The starting design was a 64-residue minibinder with three helices, and it had no clearly defined way of sitting on its target, heme oxygenase from Pontixanthobacter luteolus. Every structure and outcome here was predicted by computer, with no experimental confirmation.

Target sequence: MREATSAEHELTELAFEKFDLANPADYTAFLTVHRAALAELEPGLQHAGWSEWKPRLPMAADDLLTLSGEIHVSPCSADRQYDDAAAWGVQYVLEGSRLGGQILCQRIPTGSPRSYLASTPETGRNWRAFCDALDEQAQQHPTAWLDRALTGAKSAFRTFQTLAHKSESSE

Starting binder sequence: SFEFFKKALEASKGNSFFSLSMAVALKDMAVRLYKRGKISEEEFEELYSEAEEILKSVIKRLEQ

The predicted pose of the binder on its target:
Amino acid sequence: MREATSAEHELTELAFEKFDLANPADYTAFLTVHRAALAELEPGLQHAGWSEWKPRLPMAADDLLTLSGEIHVSPCSADRQYDDAAAWGVQYVLEGSRLGGQILCQRIPTGSPRSYLASTPETGRNWRAFCDALDEQAQQHPTAWLDRALTGAKSAFRTFQTLAHKSESSE
Amino acid sequence: SFEFFKKALEASKGNSFFSLSMAVALKDMAVRLYKRGKISEEEFEELYSEAEEILKSVIKRLEQ
């Protein structure tokens, strides 16, 4: 009981102490963190994981350009290299994160760019196709493959968390 | 993939953005697996209930 109550308290603090998406400055900060995370995570997925996966970095960058008027080009000087299982885990987090975006999209200011957050009919189809492909991979490999995929997923979560904390410190 | 999903959900609990997304994903996966006969009705109900509790908790906090 105490553990569940504590976890809910932490989730609430993380979600809304940092980013009130209805606030334009906070929405810009949110997109800045997400663009930076994608810039770290996506280059290593070019030749690993699900072959039909597509990057979302351009969507986040375009929305930021619209909001800030600044073009940001992050040099990819340190490419992350994933084994194939880990790449699937990273892609799982990135594809899964699209499913909650429509709920969050309803909170941003009217007229704001939303290509990163908005769902399309393809979002659900892509998620289902990715999960089917992941199941096929898991069937073709030993159980340890899934543990390596989980390691990739955890690294993706930590990347977002780390960058969110860095953004907070810069303020 | 199902066991992997549950572990990824636990790893996401420190971040409301991912908890919300993972709860939506859990509901979608539970419906899809049940319709394809991959999980029992009991397994479906457990997964769907877990996802609904997460969604209710996050949405309630968003409204406060």

Each new design was made from the best one so far, the incumbent, and compared with it. Changes carried forward only when a design became the new incumbent.

## Design 1: F4L

F4L traded an aromatic ring in the binder's first helix for a smaller, branched side chain. F4 had no reliable contacts to begin with. With F4L, the binder was expected to bind less tightly. Its placement stayed uncertain, so no contact could explain why.

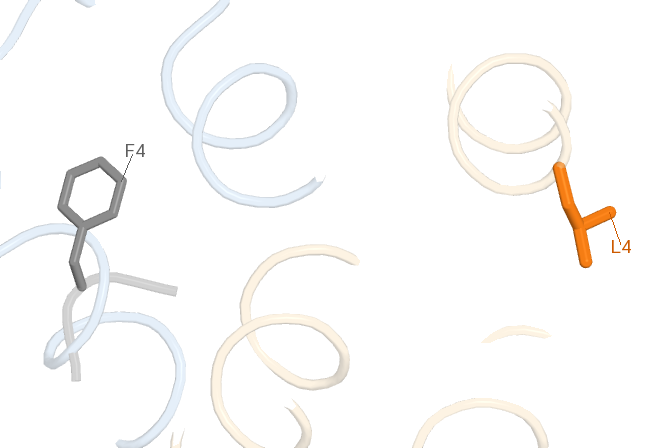
F4L, with the old binder laid onto the new pose, the old side chain gray and the new one orange; target residues, blue in close-ups, are too distant to appear here. In every panel, a dashed line is a polar contact in that particular model; a bond that most other predictions lack is treated as absent in the text.

## Design 2: G14E and R32E

Glutamates replaced the binder's G14, in the loop after the first helix, and R32, in the second helix. Neither had a dependable partner on the target. Predicted affinity for the pair was compromised. The binder remained unsettled, and the two effects could not be separated.

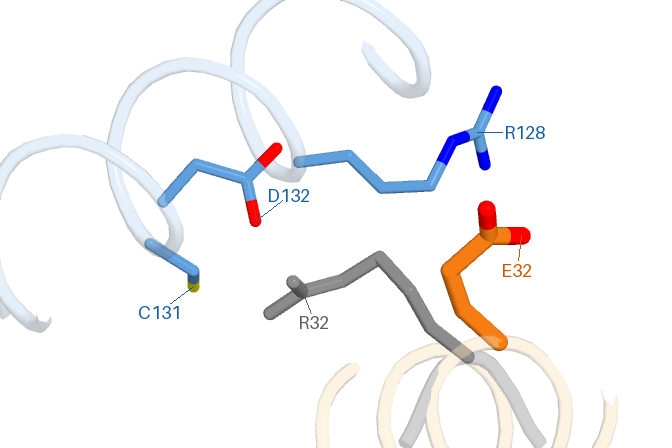
R32E, with target residues R128, C131 and D132.

## Design 3: A25D

A25D put a negative charge in the binder's second helix, where the alanine's contacts were still undefined. Against the incumbent, the change lowered computed affinity. Aspartate is costly to bury and less suited to helices than alanine, but without a reliable pose either explanation was a guess.

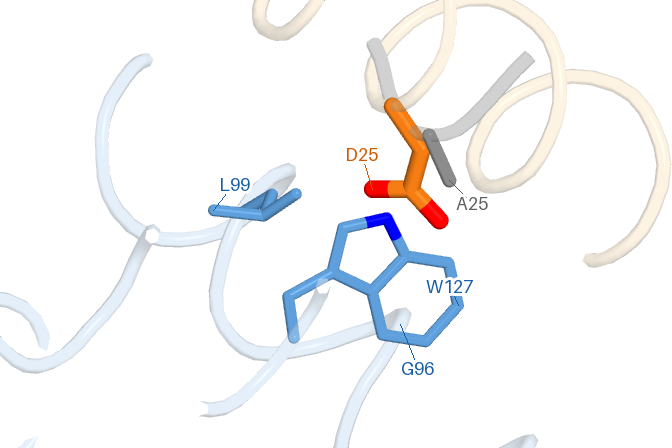
A25D, with target residues G96, L99 and W127.

## Design 4: K7E and F17M

K7E reversed a charge in the binder's first helix, and F17M replaced a ring with a flexible chain in the second. Neither original residue had established contacts. This variant lost predicted affinity. It found no clear seat on the target either, leaving the cause open.

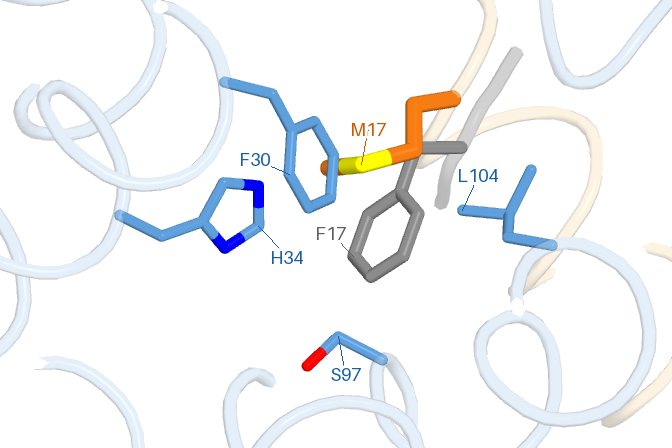
F17M, with target residues F30, H34, S97 and L104.

## Design 5: S16F

At the start of the binder's second helix, the small, polar S16, with no assignable contacts, became phenylalanine. Following S16F, the target was predicted to be bound better than by the incumbent, and the change was kept.

The binder now had a defined pose, although its new ring only grazed the target's A15 and E17. Extra nonpolar surface may have helped favor one orientation, but such light contact did not fully explain the gain.

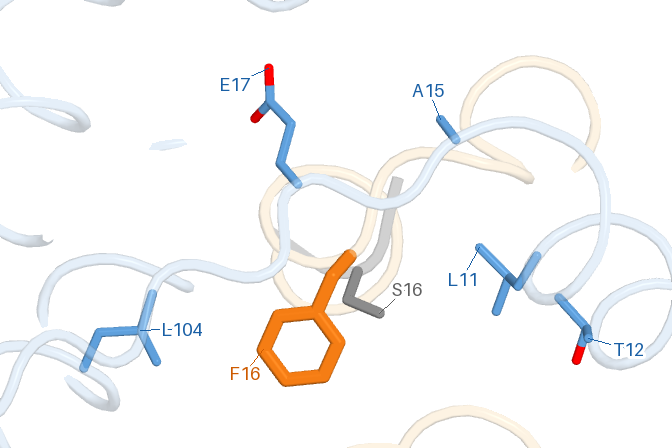
S16F, with target residues L11, T12, A15, E17 and L104.

## Design 6: V24I

The binder's V24, in the second helix, rested against the target's L99. With V24I, the binder was expected to bind more tightly, and this design became the incumbent.

Isoleucine met the same leucine. It is one carbon larger than valine and somewhat more comfortable in a helix, so it may have filled out an existing hydrophobic contact or steadied the helix behind it.

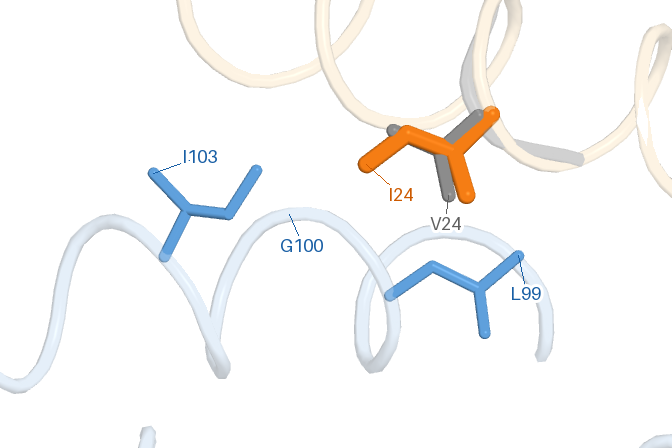
V24I, with target residues L99, G100 and I103.

## Design 7: G14P

G14P placed proline in the binder's first loop, where glycine had brushed the target's T12, E13 and F16. Predicted affinity was severely compromised.

The proline lay against the target's Q161, while the binder's L62 lost its contact with target L104. Glycine allows backbone shapes that proline cannot adopt, so a stiffened loop may have altered how the helices met the target.

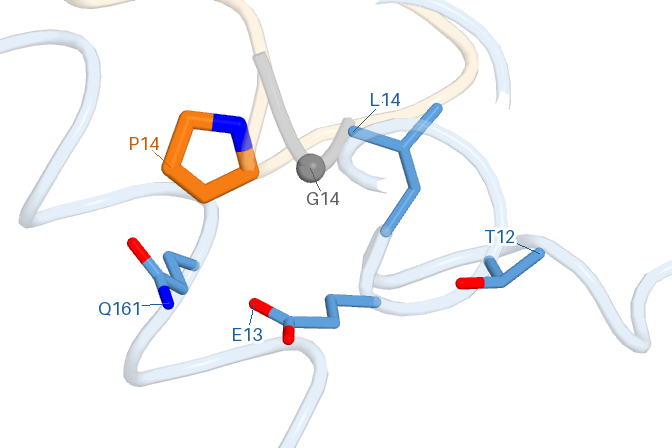
G14P, with target residues T12, E13, L14 and Q161.

## Design 8: F16Y, F18A and L62A

This design added a hydroxyl to one ring and cut two large side chains down to alanine. The binder's F16 had touched the target's own F16, and its F18 had nestled among target H34, V93, S97, F157 and F160. Its L62, in the third helix, had leaned on target L104 and R107.

Relative to the incumbent, the trio sharply lowered computed affinity. The binder no longer had a reliable pose. Lost hydrophobic packing was a likely cause, though no single change could be blamed.

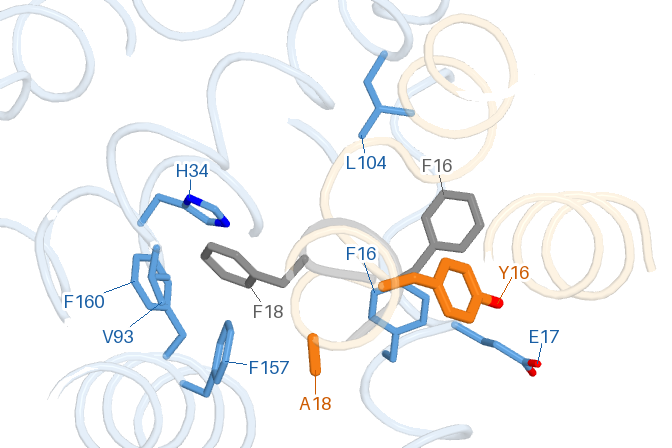
F18A and F16Y, with the variant laid onto the earlier pose beside target residues F16, E17, H34, V93, L104, F157 and F160.

## Design 9: N15T and L62A

The binder's loop residue N15, which lay against target F16, became threonine, and L62A again shortened the leucine beside target L104 and R107. The variant lost a great deal of predicted affinity.

Its position on the target became uncertain. Two such results with L62A suggested that the leucine mattered in this pose, but both included other changes.

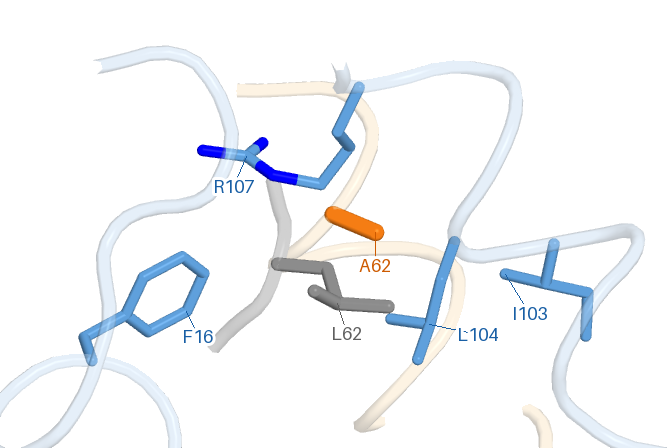
L62A, with target residues F16, I103, L104 and R107.

## Design 10: A8V, F18L and S40T

A8V enlarged a first-helix binder residue that touched target Y92. F18L shrank the one among target H34, V93, S97, F157 and F160, and S40T altered a loop residue with no consistent target contact. Following these changes, the target was predicted to be bound better than by the incumbent, and all three were kept.

The new V8 reached the target's A153 and F157 as well as Y92, L18 retained target F157 and F160, and T40 still had no steady partner. The binder's F17 exchanged target H34 and S97 for L21, and its M22 left target Y92. Valine may have filled spare room while leucine preserved enough nonpolar contact, but the credit belonged to the set.

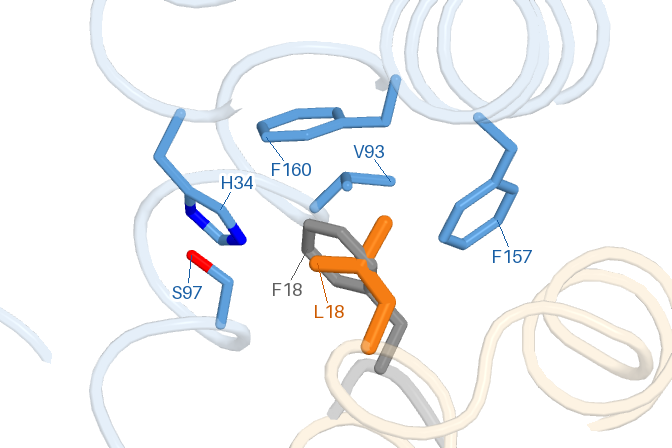
F18L, with target residues H34, V93, S97, F157 and F160.

## Design 11: M22Y and E53N

The binder's M22, in the second helix, fitted against target V93, G96 and F157, whereas its E53, in the third, had no lasting contact. With M22Y and E53N, the binder was expected to bind far less tightly.

No dependable pose remained. Methionine can bend into spaces that exclude a rigid ring, making tyrosine the likelier culprit, although E53N could have contributed.

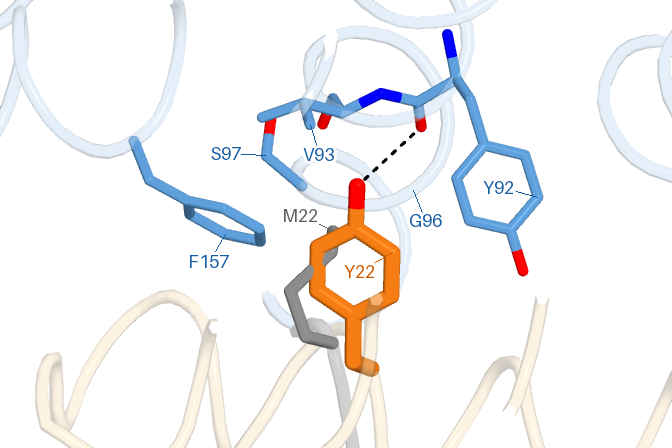
M22Y, with target residues Y92, V93, G96, S97 and F157.

## Design 12: F5M, V8L and F16M

In the binder's first helix, F5 touched target Y92 and L134, and V8 touched target Y92, A153 and F157. The binder's F16 lay against target E17 and made a backbone hydrogen bond to it. Predicted affinity for F5M, V8L and F16M together was badly compromised.

The methionines made only glancing contacts, M5 with target Y92 and M16 with target F19. L8 kept target Y92 and F157 but exchanged A153 for L150. Losing two broad rings plausibly thinned the interface, and leucine's share was unclear.

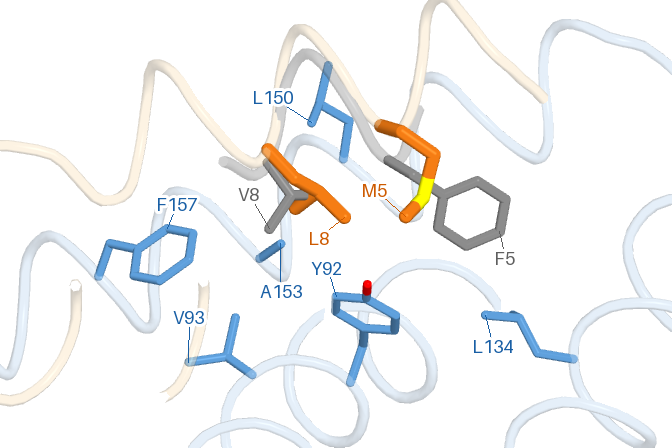
V8L and F5M, with target residues Y92, V93, L134, L150, A153 and F157.

## Design 13: R32E

R32E returned on its own. The binder's R32 now rested on target C131 and formed a salt bridge with target D132. With the incumbent as the baseline, the change lowered modelled affinity.

The glutamate touched target R128, but the salt bridge was gone, as was the hydrogen bond from binder D28 to target W127. Packing also shifted, with the binder's M22 and A25 gaining contacts and its F5 and L20 losing some. Removing the positive partner of target D132 was the likely cost, consistent with design 2.

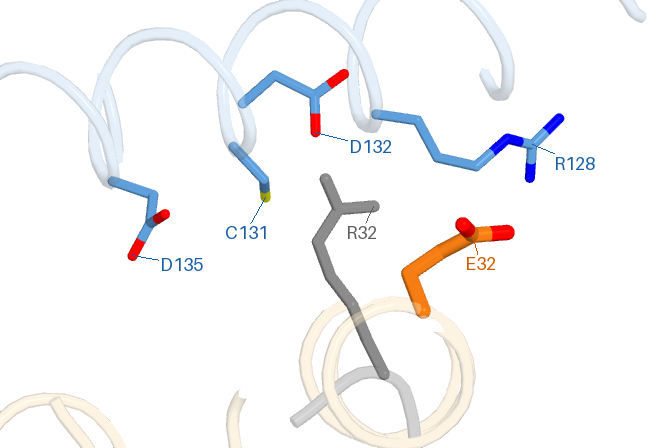
R32E, with target residues R128, C131, D132 and D135.

## Design 14: A11R

The binder's A11, late in the first helix, was tucked against target K154 and F157. The A11R variant suffered a large loss of predicted affinity.

The arginine found no steady partner, the binder shifted, and its L62 lost a backbone hydrogen bond to target R107. A long, positive side chain probably fitted poorly in a snug spot beside a lysine.

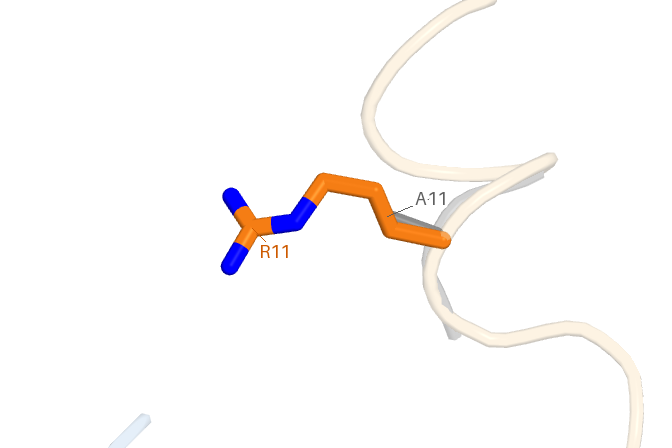
A11R, with the old binder laid onto the new pose and no target residue near enough to draw.

## Design 15: V8W

V8W put the largest side chain where the binder's valine met target Y92, A153 and F157. Following this change, the target was predicted to be bound far worse than by the incumbent.

The binder could no longer be placed reliably. Alongside the alanine, valine and leucine versions, this suggested a hydrophobic site with limited room, which tryptophan overfilled.

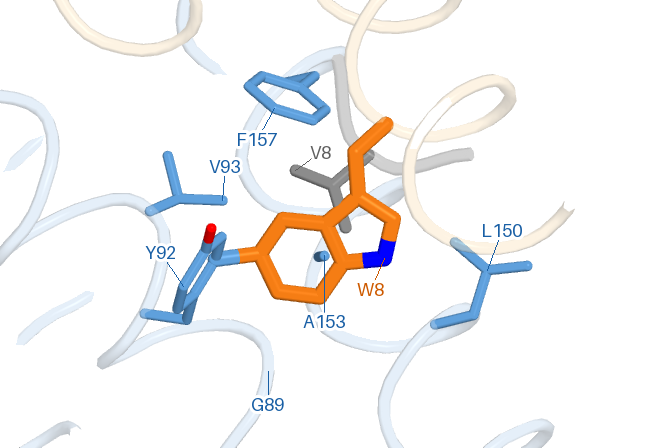
V8W, with target residues G89, Y92, V93, L150, A153 and F157.

## Design 16: S12I and G14H

In the binder's first loop, S12 sat against target F157 and G14 skimmed target L14 and E17. With S12I and G14H, the binder was expected to bind much less tightly.

Its pose became undefined. Both changes added bulk, and either might have crowded the target or distorted the turn between the helices.

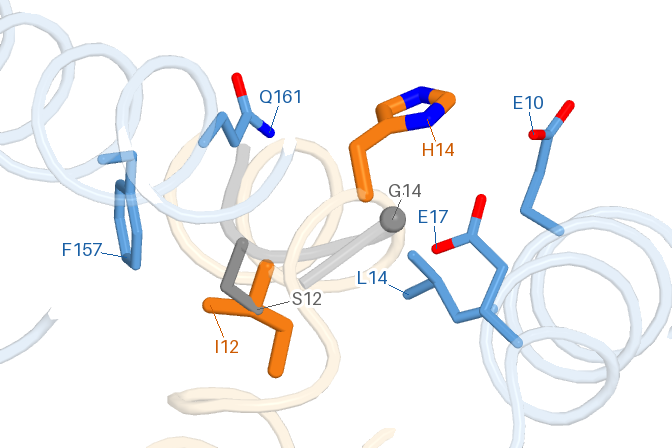
G14H and S12I, with target residues E10, L14, E17, F157 and Q161.

## Design 17: S21M

The binder's S21, in the second helix, touched target S97 and hydrogen-bonded to the backbone of target S97 and G100. Computed affinity for S21M was heavily compromised.

The variant had no settled pose. Serine's short hydroxyl-bearing side chain suits a close approach to the backbone of a glycine-rich helix. Methionine probably both removed those hydrogen bonds and held the surfaces apart.

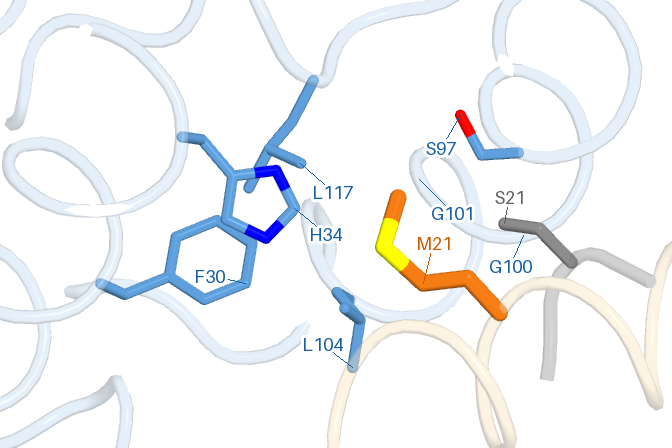
S21M, with target residues F30, H34, S97, G100, G101, L104 and L117.

## Design 18: F16P and K35E

F16P replaced the binder residue that touched target E17 and made a backbone hydrogen bond to it. K35E reversed a charge at the far end of the same helix, where there was no steady target contact. Against the incumbent, the pair raised predicted affinity, and both changes were kept.

The pose shifted, with P16 settling against target L14, A15, K18 and F19. The binder's F17 left target L21 and gained H34, S97 and G100, while its L20 lost target G100 and L104. Proline often suits the start of a helix, and its compact ring may have allowed a closer fit. A contribution from K35E could not be excluded.

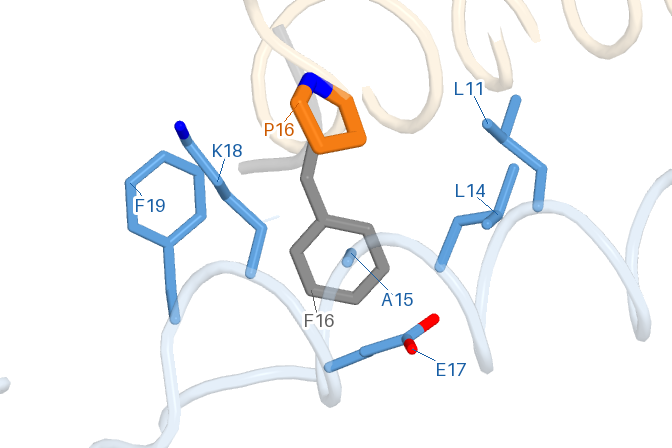
F16P, with target residues L11, L14, A15, E17, K18 and F19.

## The final design

Design 18 was the best overall, carrying A8V, S16P (by way of phenylalanine), F18L, V24I, K35E and S40T. It was predicted to bind far better than the starting design, with a well-defined interface.

Final binder sequence: SFEFFKKVLEASKGNPFLSLSMAIALKDMAVRLYERGKITEEEFEELYSEAEEILKSVIKRLEQ

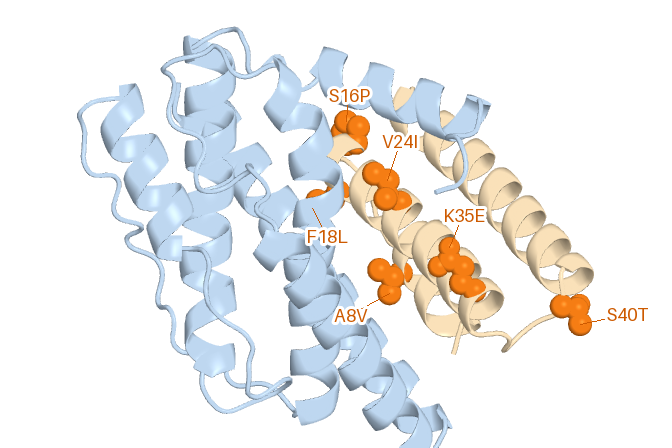
The whole final complex, with the target pale blue, the binder pale orange and side chains that differ from the start shown as orange spheres.

## What this target wants

The predictions favored a hydrophobic face with closely matched side-chain sizes. On the binder's first helix, that meant aromatic F4 and F5 against target Y92, with compact V8 and small A11 beside target F157. On the second, P16 and F17 met target F19, L18 and flexible M22 met target F157, and I24 covered target L99 and I103. The third helix added L55 and I59 against target A7.

The favored polar contacts were a small hydrogen-bonding residue at binder position 21, facing the target's backbone, and a positive charge at binder position 32, facing target D132. The binder's K27, D28 and E52 also made polar contacts, though none was varied.

The predictions argued against very large side chains at binder positions 8 and 11, a long one at 21, proline at 14 and a negative charge at 32. Less directly, they discouraged aspartate at 25, a ring at 22, extra bulk in the first loop and trimming the hydrophobic residues at 4, 5, 17, 18 and 62 too far.